# Mutating a minibinder against 4a-hydroxytetrahydrobiopterin dehydratase

The target is 4a-hydroxytetrahydrobiopterin dehydratase from Bacteroidota.

Target sequence: MAWNETSTSMVREFQFPDFRTAMTFLNRVADLAEDQGHHPEIFNVYGRVRLTLTTHDAGNTVTSKDRRLAAAIDALTES

Starting binder: SKIEKLYKEALKTKDRKKFNAILNKMTDIIDEAEKNGGLSGEFVVTEEDKEIAYEALKEFVRKFIQQ

Predicted structure:
């Protein structure tokens, strides 16, 4: 699945087999977020994850920081 | 291009912090170009440059995140 982008956010949903698998993914996302100094909104219930990217400092809009983090998350799921 | 040189530099390092710093430089260049009609300083940032930056990011993920 691809990111759904609006003027205010980029959103992508993920489905994992179970909670532990979702948490492994989320810990890797956390590593990327810390490396980039830019962090997503995270929703998780069981194996379901929804990541929402926006830049609050830019008036809650999508910026290159969001696109950069999205690209890293994509690379994580594509390998 | 400058992005190409940075990519080659990133491939030489085994240090996560150095690799990430190089990625940040690449992204800063691309971000500046997006704001400035395709230019970062005097350099034109092409679609190929953006592809190279993404390849660098994939390499970072494989080396340091997906251990």

Every structure and outcome here is a computer prediction, and none has been measured in a lab.

## Round 1: T27L, V61R and Q66K

The binder's T27 rests against target R68, V61 against target A75 and L76, and Q66 hydrogen-bonds to target S79 and the L76 backbone. What do a leucine and two positive charges do here?

The variant ranks far lower than the starting design, which remains the incumbent, or best design so far. No reliable binding pose emerges. Putting arginine against a nonpolar patch is a plausible cause, though the mutations cannot be separated.

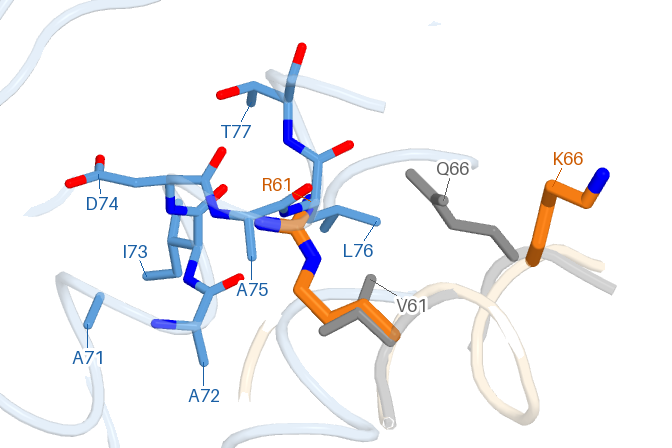
Q66K and V61R overlaid on the earlier pose near target A72, A75 and L76, with old side chains gray, new ones orange and target residues blue. Dashes in these pictures mark polar contacts in a single prediction; a bond that most other predictions lack is treated as absent in the text.

## Round 2: Y54I, V61I and I65V

On the binder's third helix, Y54 touches target A71 and hydrogen-bonds to E78, V61 meets target A75 and L76, and I65 meets target R28 and L32. How does a reshuffle with branched nonpolar residues fare?

It is expected to reduce affinity. I61 contacts target A72 and A75, but I54 finds no lasting partner and V65 only grazes target L32 and L76. The shorter side chains may loosen the fit.

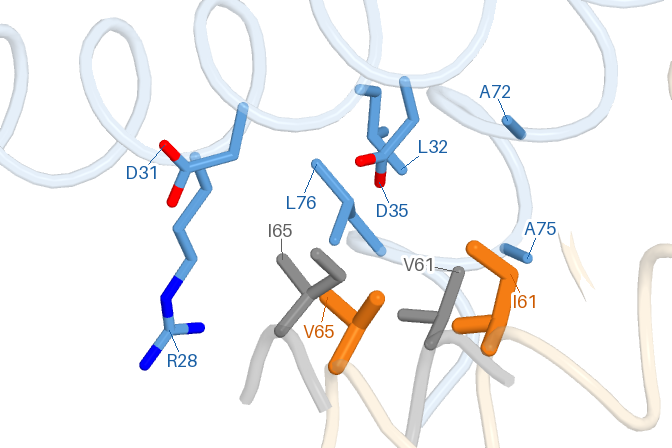
V61I and I65V near target L32, A72, A75 and L76.

## Round 3: N24F, T27I and I65L

Binder N24 brushes target D35 and R68, T27 leans on that same arginine, and I65 lies against target R28 and L32. What comes of a greasier surface?

The change is predicted to be very damaging, and the binder cannot be placed with confidence. Hydrophobic groups on the second helix may be poor partners for the charged residues opposite, although I65L could also contribute.

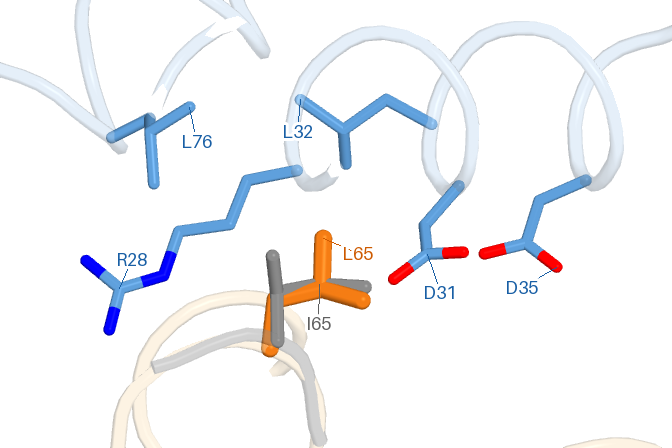
I65L overlaid on the earlier pose near target R28, L32 and L76.

## Round 4: D28R

D28, on the binder's second helix, has no consistent target contact. Does reversing its charge matter?

The mutation is predicted to be tolerated, ranking about level, and the incumbent stays. The arginine finds no steady partner either, which probably explains the indifference.

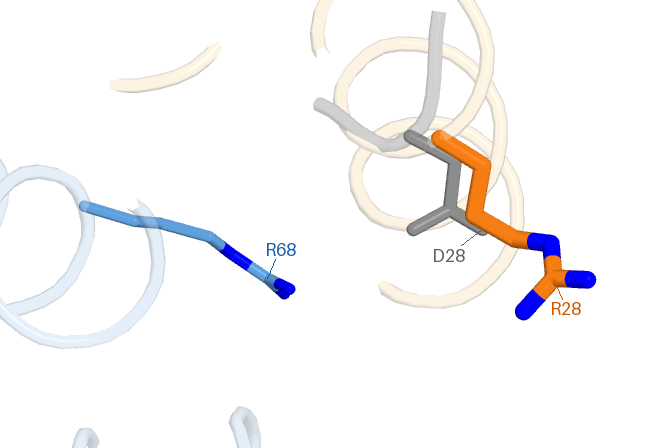
D28R with target R68.

## Round 5: D31S

Further along that helix, binder D31 hydrogen-bonds to target S64 and forms a salt bridge with target R68. What happens with a small, neutral serine?

The design ranks lower. Serine only skims target S64, the salt bridge disappears, and binder Y54 and F60 lose their packing against target A71 and D35. The aspartate may help seat the whole binder.

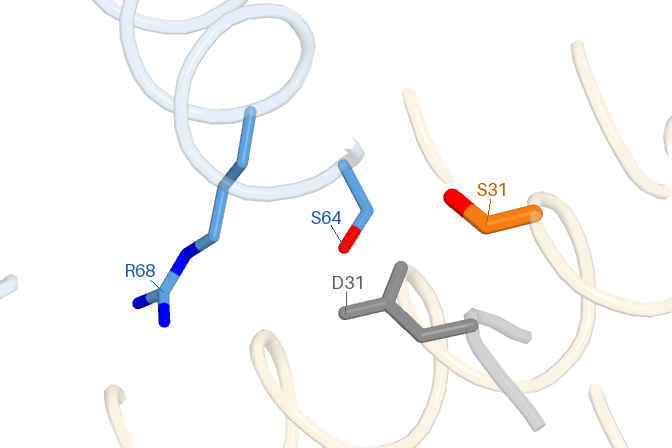
D31S beside target S64 and R68.

## Round 6: D31K

What if the same binder aspartate, partner to target S64 and R68, becomes lysine?

This is predicted to diminish binding, and it yields no dependable pose. Repulsion is a likely reason, since the target's K65 and R68 already make this area positive.

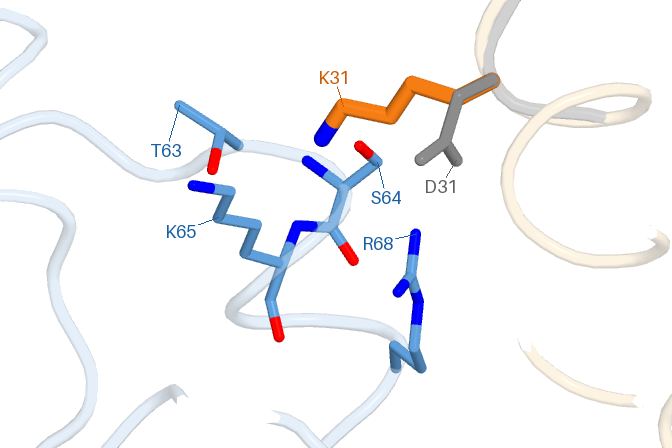
D31K overlaid on the earlier pose near target S64, K65 and R68.

## Round 7: Y54L

Binder Y54 sits against target A71 and hydrogen-bonds to target E78. How does leucine compare?

It ranks higher, and Y54L joins the incumbent. Leucine makes only glancing contact with target A71, but binder V61 gains target A72, and Q66 trades its bond to target S79 for one to the A75 backbone. Removing the bulky ring may let the third helix settle more comfortably, even at the cost of a hydrogen bond.

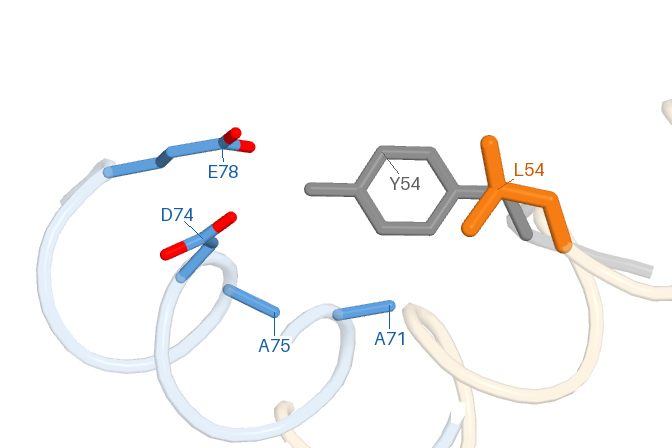
Y54L near target A71, A75 and E78.

## Round 8: D31N, K58L and Q66Y

In the new incumbent, D31 bonds to target S64, K58 lightly touches target A75 and E78, and Q66 bonds to the backbone of target A75 and L76. What follows from removing two charges and adding a ring?

Affinity is expected to fall sharply. With no trustworthy pose the cause is uncertain, but losing the acid beside a positive patch is one candidate.

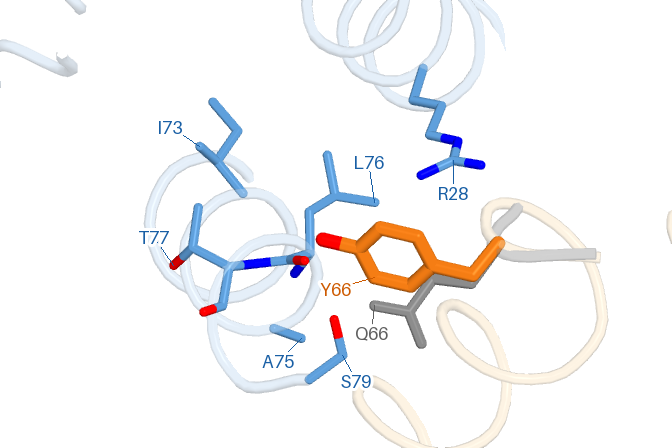
Q66Y overlaid on the earlier pose near target R28, A75, L76 and S79.

## Round 9: L57I, K58R and I65L

Binder L57 covers target A71 and A72, K58 grazes target A75 and E78, and I65 contacts target R28, L32 and L76. Do three conservative swaps make a difference?

Together they are predicted to be damaging. I57 now meets target R68 and A72, R58 makes only faint contacts, and L65 loses target R28. Binder F60 and Q66 also slip from target D35 and L76, suggesting that shape matters even when chemistry is preserved.

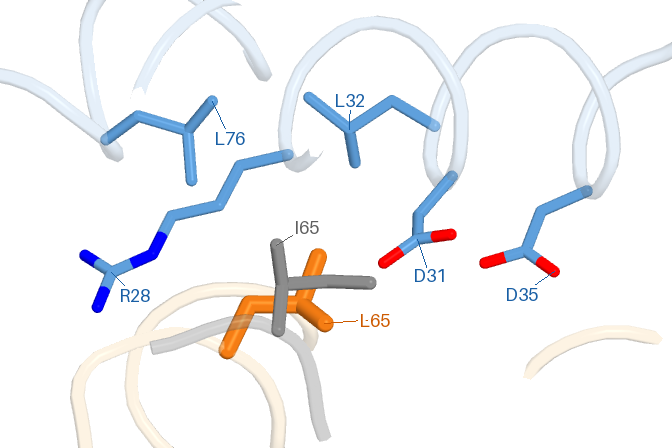
I65L among target R28, L32 and L76.

## Round 10: N24Q, K58F and Q66W

The incumbent's N24 hydrogen-bonds to target R68, K58 skims target A75 and E78, and Q66 holds the target backbone at A75 and L76. What do a longer amide and two aromatics bring?

They are predicted to diminish binding greatly, and no convincing complex forms. The rings may crowd the third helix's contact face, or glutamine may misplace the bond to target R68.

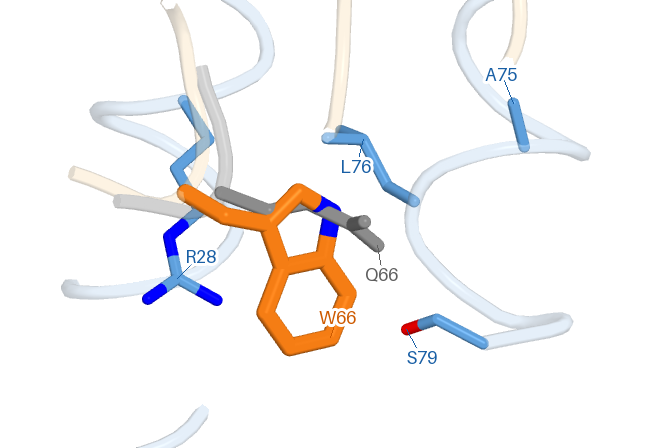
Q66W near target R28, A75, L76 and S79.

## Round 11: Q66L

Near the binder's C-terminus, Q66 lies against target L76 while bonding to the backbone there and at A75. What about leucine, whose side chain cannot hydrogen-bond?

Q66L is expected to enhance affinity and is carried forward with Y54L. The leucine nestles against target R28 and L76. Nonpolar packing may be worth more here than hydrogen bonds that water could supply just as well.

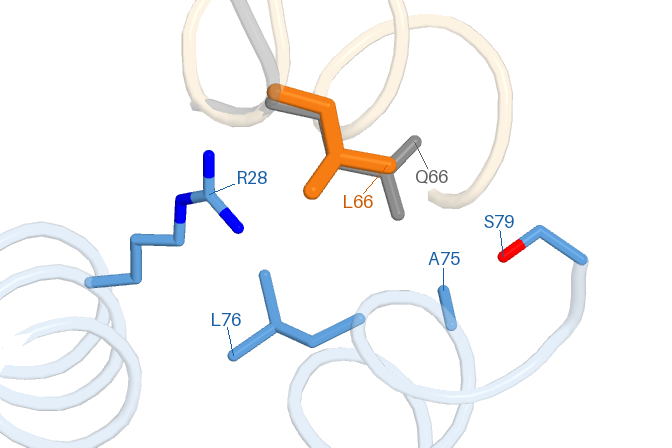
Q66L with target R28, A75, L76 and S79.

## Round 12: E4L

E4, on the binder's first helix, makes no regular contact with the target. Does leucine change anything?

The ranking is essentially unchanged, so the mutation is not kept. L4 also stays out of contact, presumably too distant to matter.

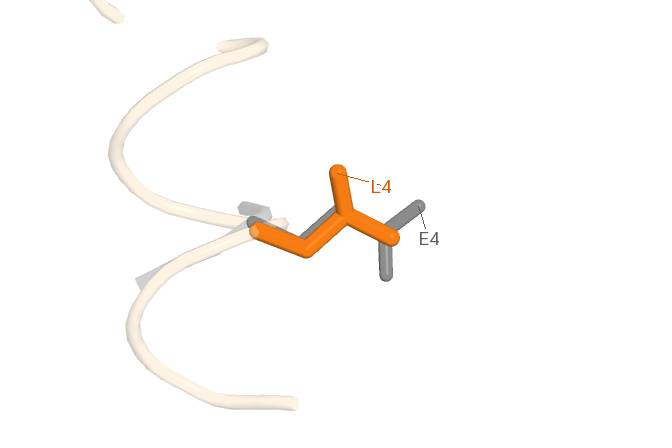
E4L, with no target residue close enough to show.

## Round 13: D31M

Binder D31 still hydrogen-bonds to target S64. How does a flexible, nonpolar methionine do in its place?

It ranks far lower. Methionine lies against target S64, and binder E34 picks up a hydrogen bond to that serine. Apparently neither makes up for a short acid at position 31.

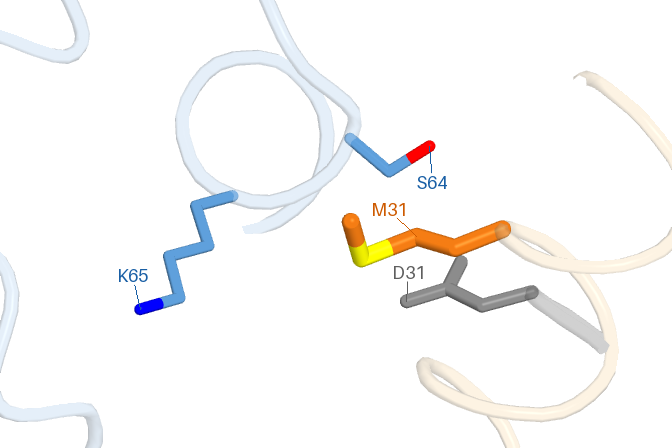
D31M beside target S64 and K65.

## Round 14: N24D, T27I and D31M

Binder N24 bonds to target R68, T27 presses on it, and D31 bonds to target S64. What if methionine arrives with an isoleucine and a new acid nearby?

The combination is expected to reduce affinity greatly. Yet D24 forms a salt bridge with target R68, binder N20 gains a bond to it, and I27 and M31 contact target R68 and S64. These gains do not explain the result, but D31M, which fares badly alone, is the likeliest cause.

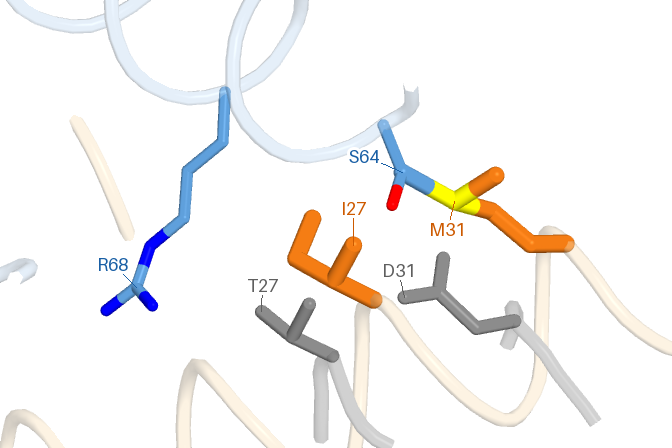
D31M and T27I with target S64 and R68.

## Round 15: V61W

Binder V61 sits among target A72, A75 and L76. How does this nonpolar patch respond to tryptophan?

The mutation is predicted to be severely damaging, leaving no credible pose. The helices probably approach too closely here to admit a double ring.

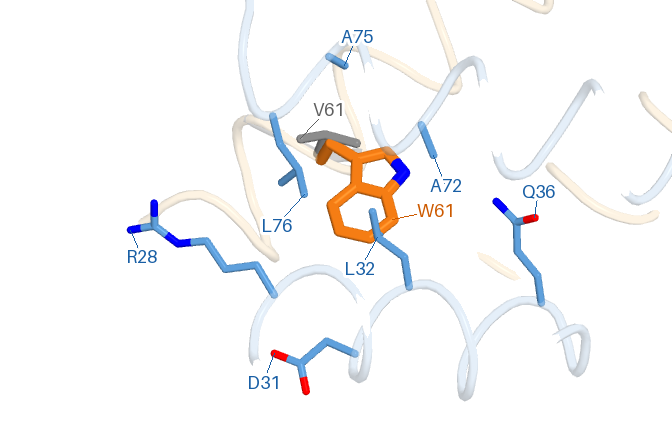
V61W overlaid on the earlier pose near target L32, A72, A75 and L76.

## Round 16: D31N, V61S and I65V

Binder D31 bonds to target S64, while V61 and I65 together cover target R28, L32, A72, A75 and L76. What if the acid turns neutral and the other two shrink?

This design ranks far below the incumbent, and its placement is uncertain. It may weaken the polar and nonpolar anchors at once, though no single mutation can be blamed.

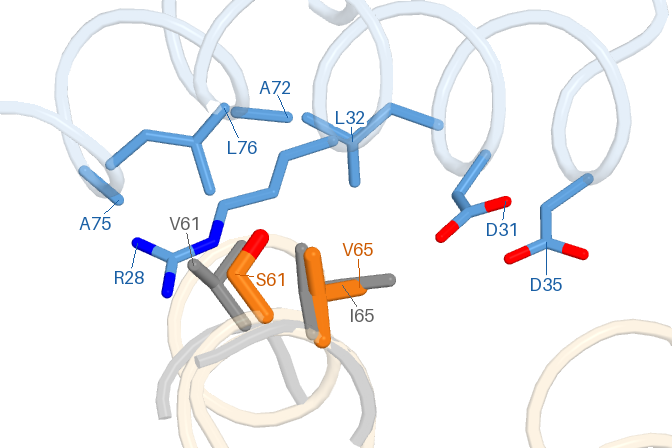
I65V and V61S near target R28, L32, A72, A75 and L76.

## Round 17: D31E, I65W and L66K

Binder D31 bonds to target S64, I65 touches target R28, L32 and L76, and L66 shares target R28 and L76. What do longer side chains do at all three?

Predicted binding is greatly diminished. E31 forms a salt bridge with target R68, W65 spreads over the target's D31, L32 and D35, and K66 bonds to the backbone of target E78. However, binder N20 and N24 lose their bonds to target D35 and R68, so the new contacts may come at the expense of the second helix's fit.

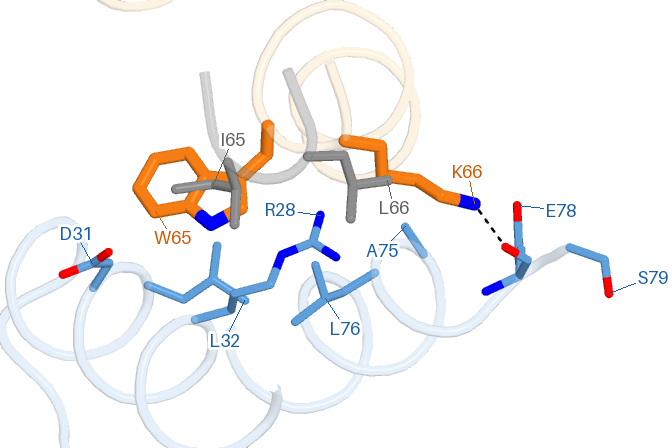
I65W and L66K near target R28, L32, L76 and E78.

## Round 18: K50L, L57A and F60Y

On the binder's third helix, K50 has no stable partner, L57 covers target A71 and A72, and F60 rests on target D35. What comes of removing a charge, trimming a side chain and adding a hydroxyl?

The trio is predicted to boost binding greatly, and all three are kept. L50 reaches target R67, A57 meets target R68, and Y60 contacts target L32 while hydrogen-bonding to D35. Binder N20 and L23 gain contacts with target R68, and T27 with target S64, although I65 and L66 give up some packing. Alanine may allow a closer approach while tyrosine better suits the acid, but the credit belongs to the set.

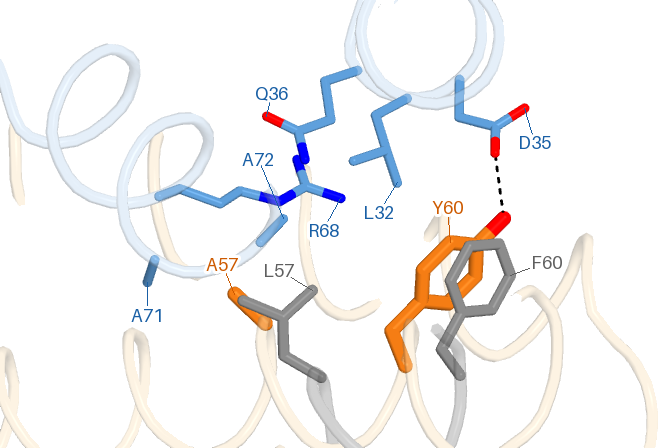
L57A and F60Y near target L32, D35, R68, A71 and A72.

## What this target wants

The best design comes from round 18. It carries K50L, Y54L, L57A, F60Y and Q66L, and ranks far higher than the start.

Final binder: SKIEKLYKEALKTKDRKKFNAILNKMTDIIDEAEKNGGLSGEFVVTEEDLEIALEAAKEYVRKFILQ

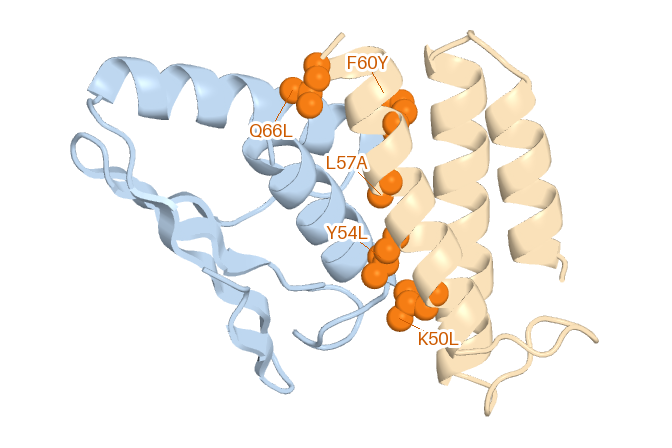
The final complex, with the target pale blue, the binder pale orange and side chains that differ from the start as orange spheres.

The predictions favor a largely polar second helix. In the confidently modelled final complex, binder R16 and N20 engage target D35, while N20, L23, N24 and T27 surround target R68. Binder position 31 prefers aspartate, which bonds to target S64 and now joins binder D28 in salt bridges with target K65. Serine, lysine and methionine each rank lower there.

On the third helix, the predictions favor mostly compact nonpolar residues. Binder L50 and L54 meet target R67, A57 meets target R68, and V61 fits among target L32, A72, A75 and L76. Y60 offers a ring to target L32 and a hydroxyl to D35. Leucines at binder positions 54 and 66 are the only mutations predicted to be advantageous on their own.

The clearest things to avoid are replacing binder D31 and putting tryptophan at 61. Combined mutations also argue, less directly, against polar residues at binder position 61, aromatics or lysine at 66, and replacing I65. Extra contacts alone are a poor guide, since designs that gain salt bridges can still rank far lower.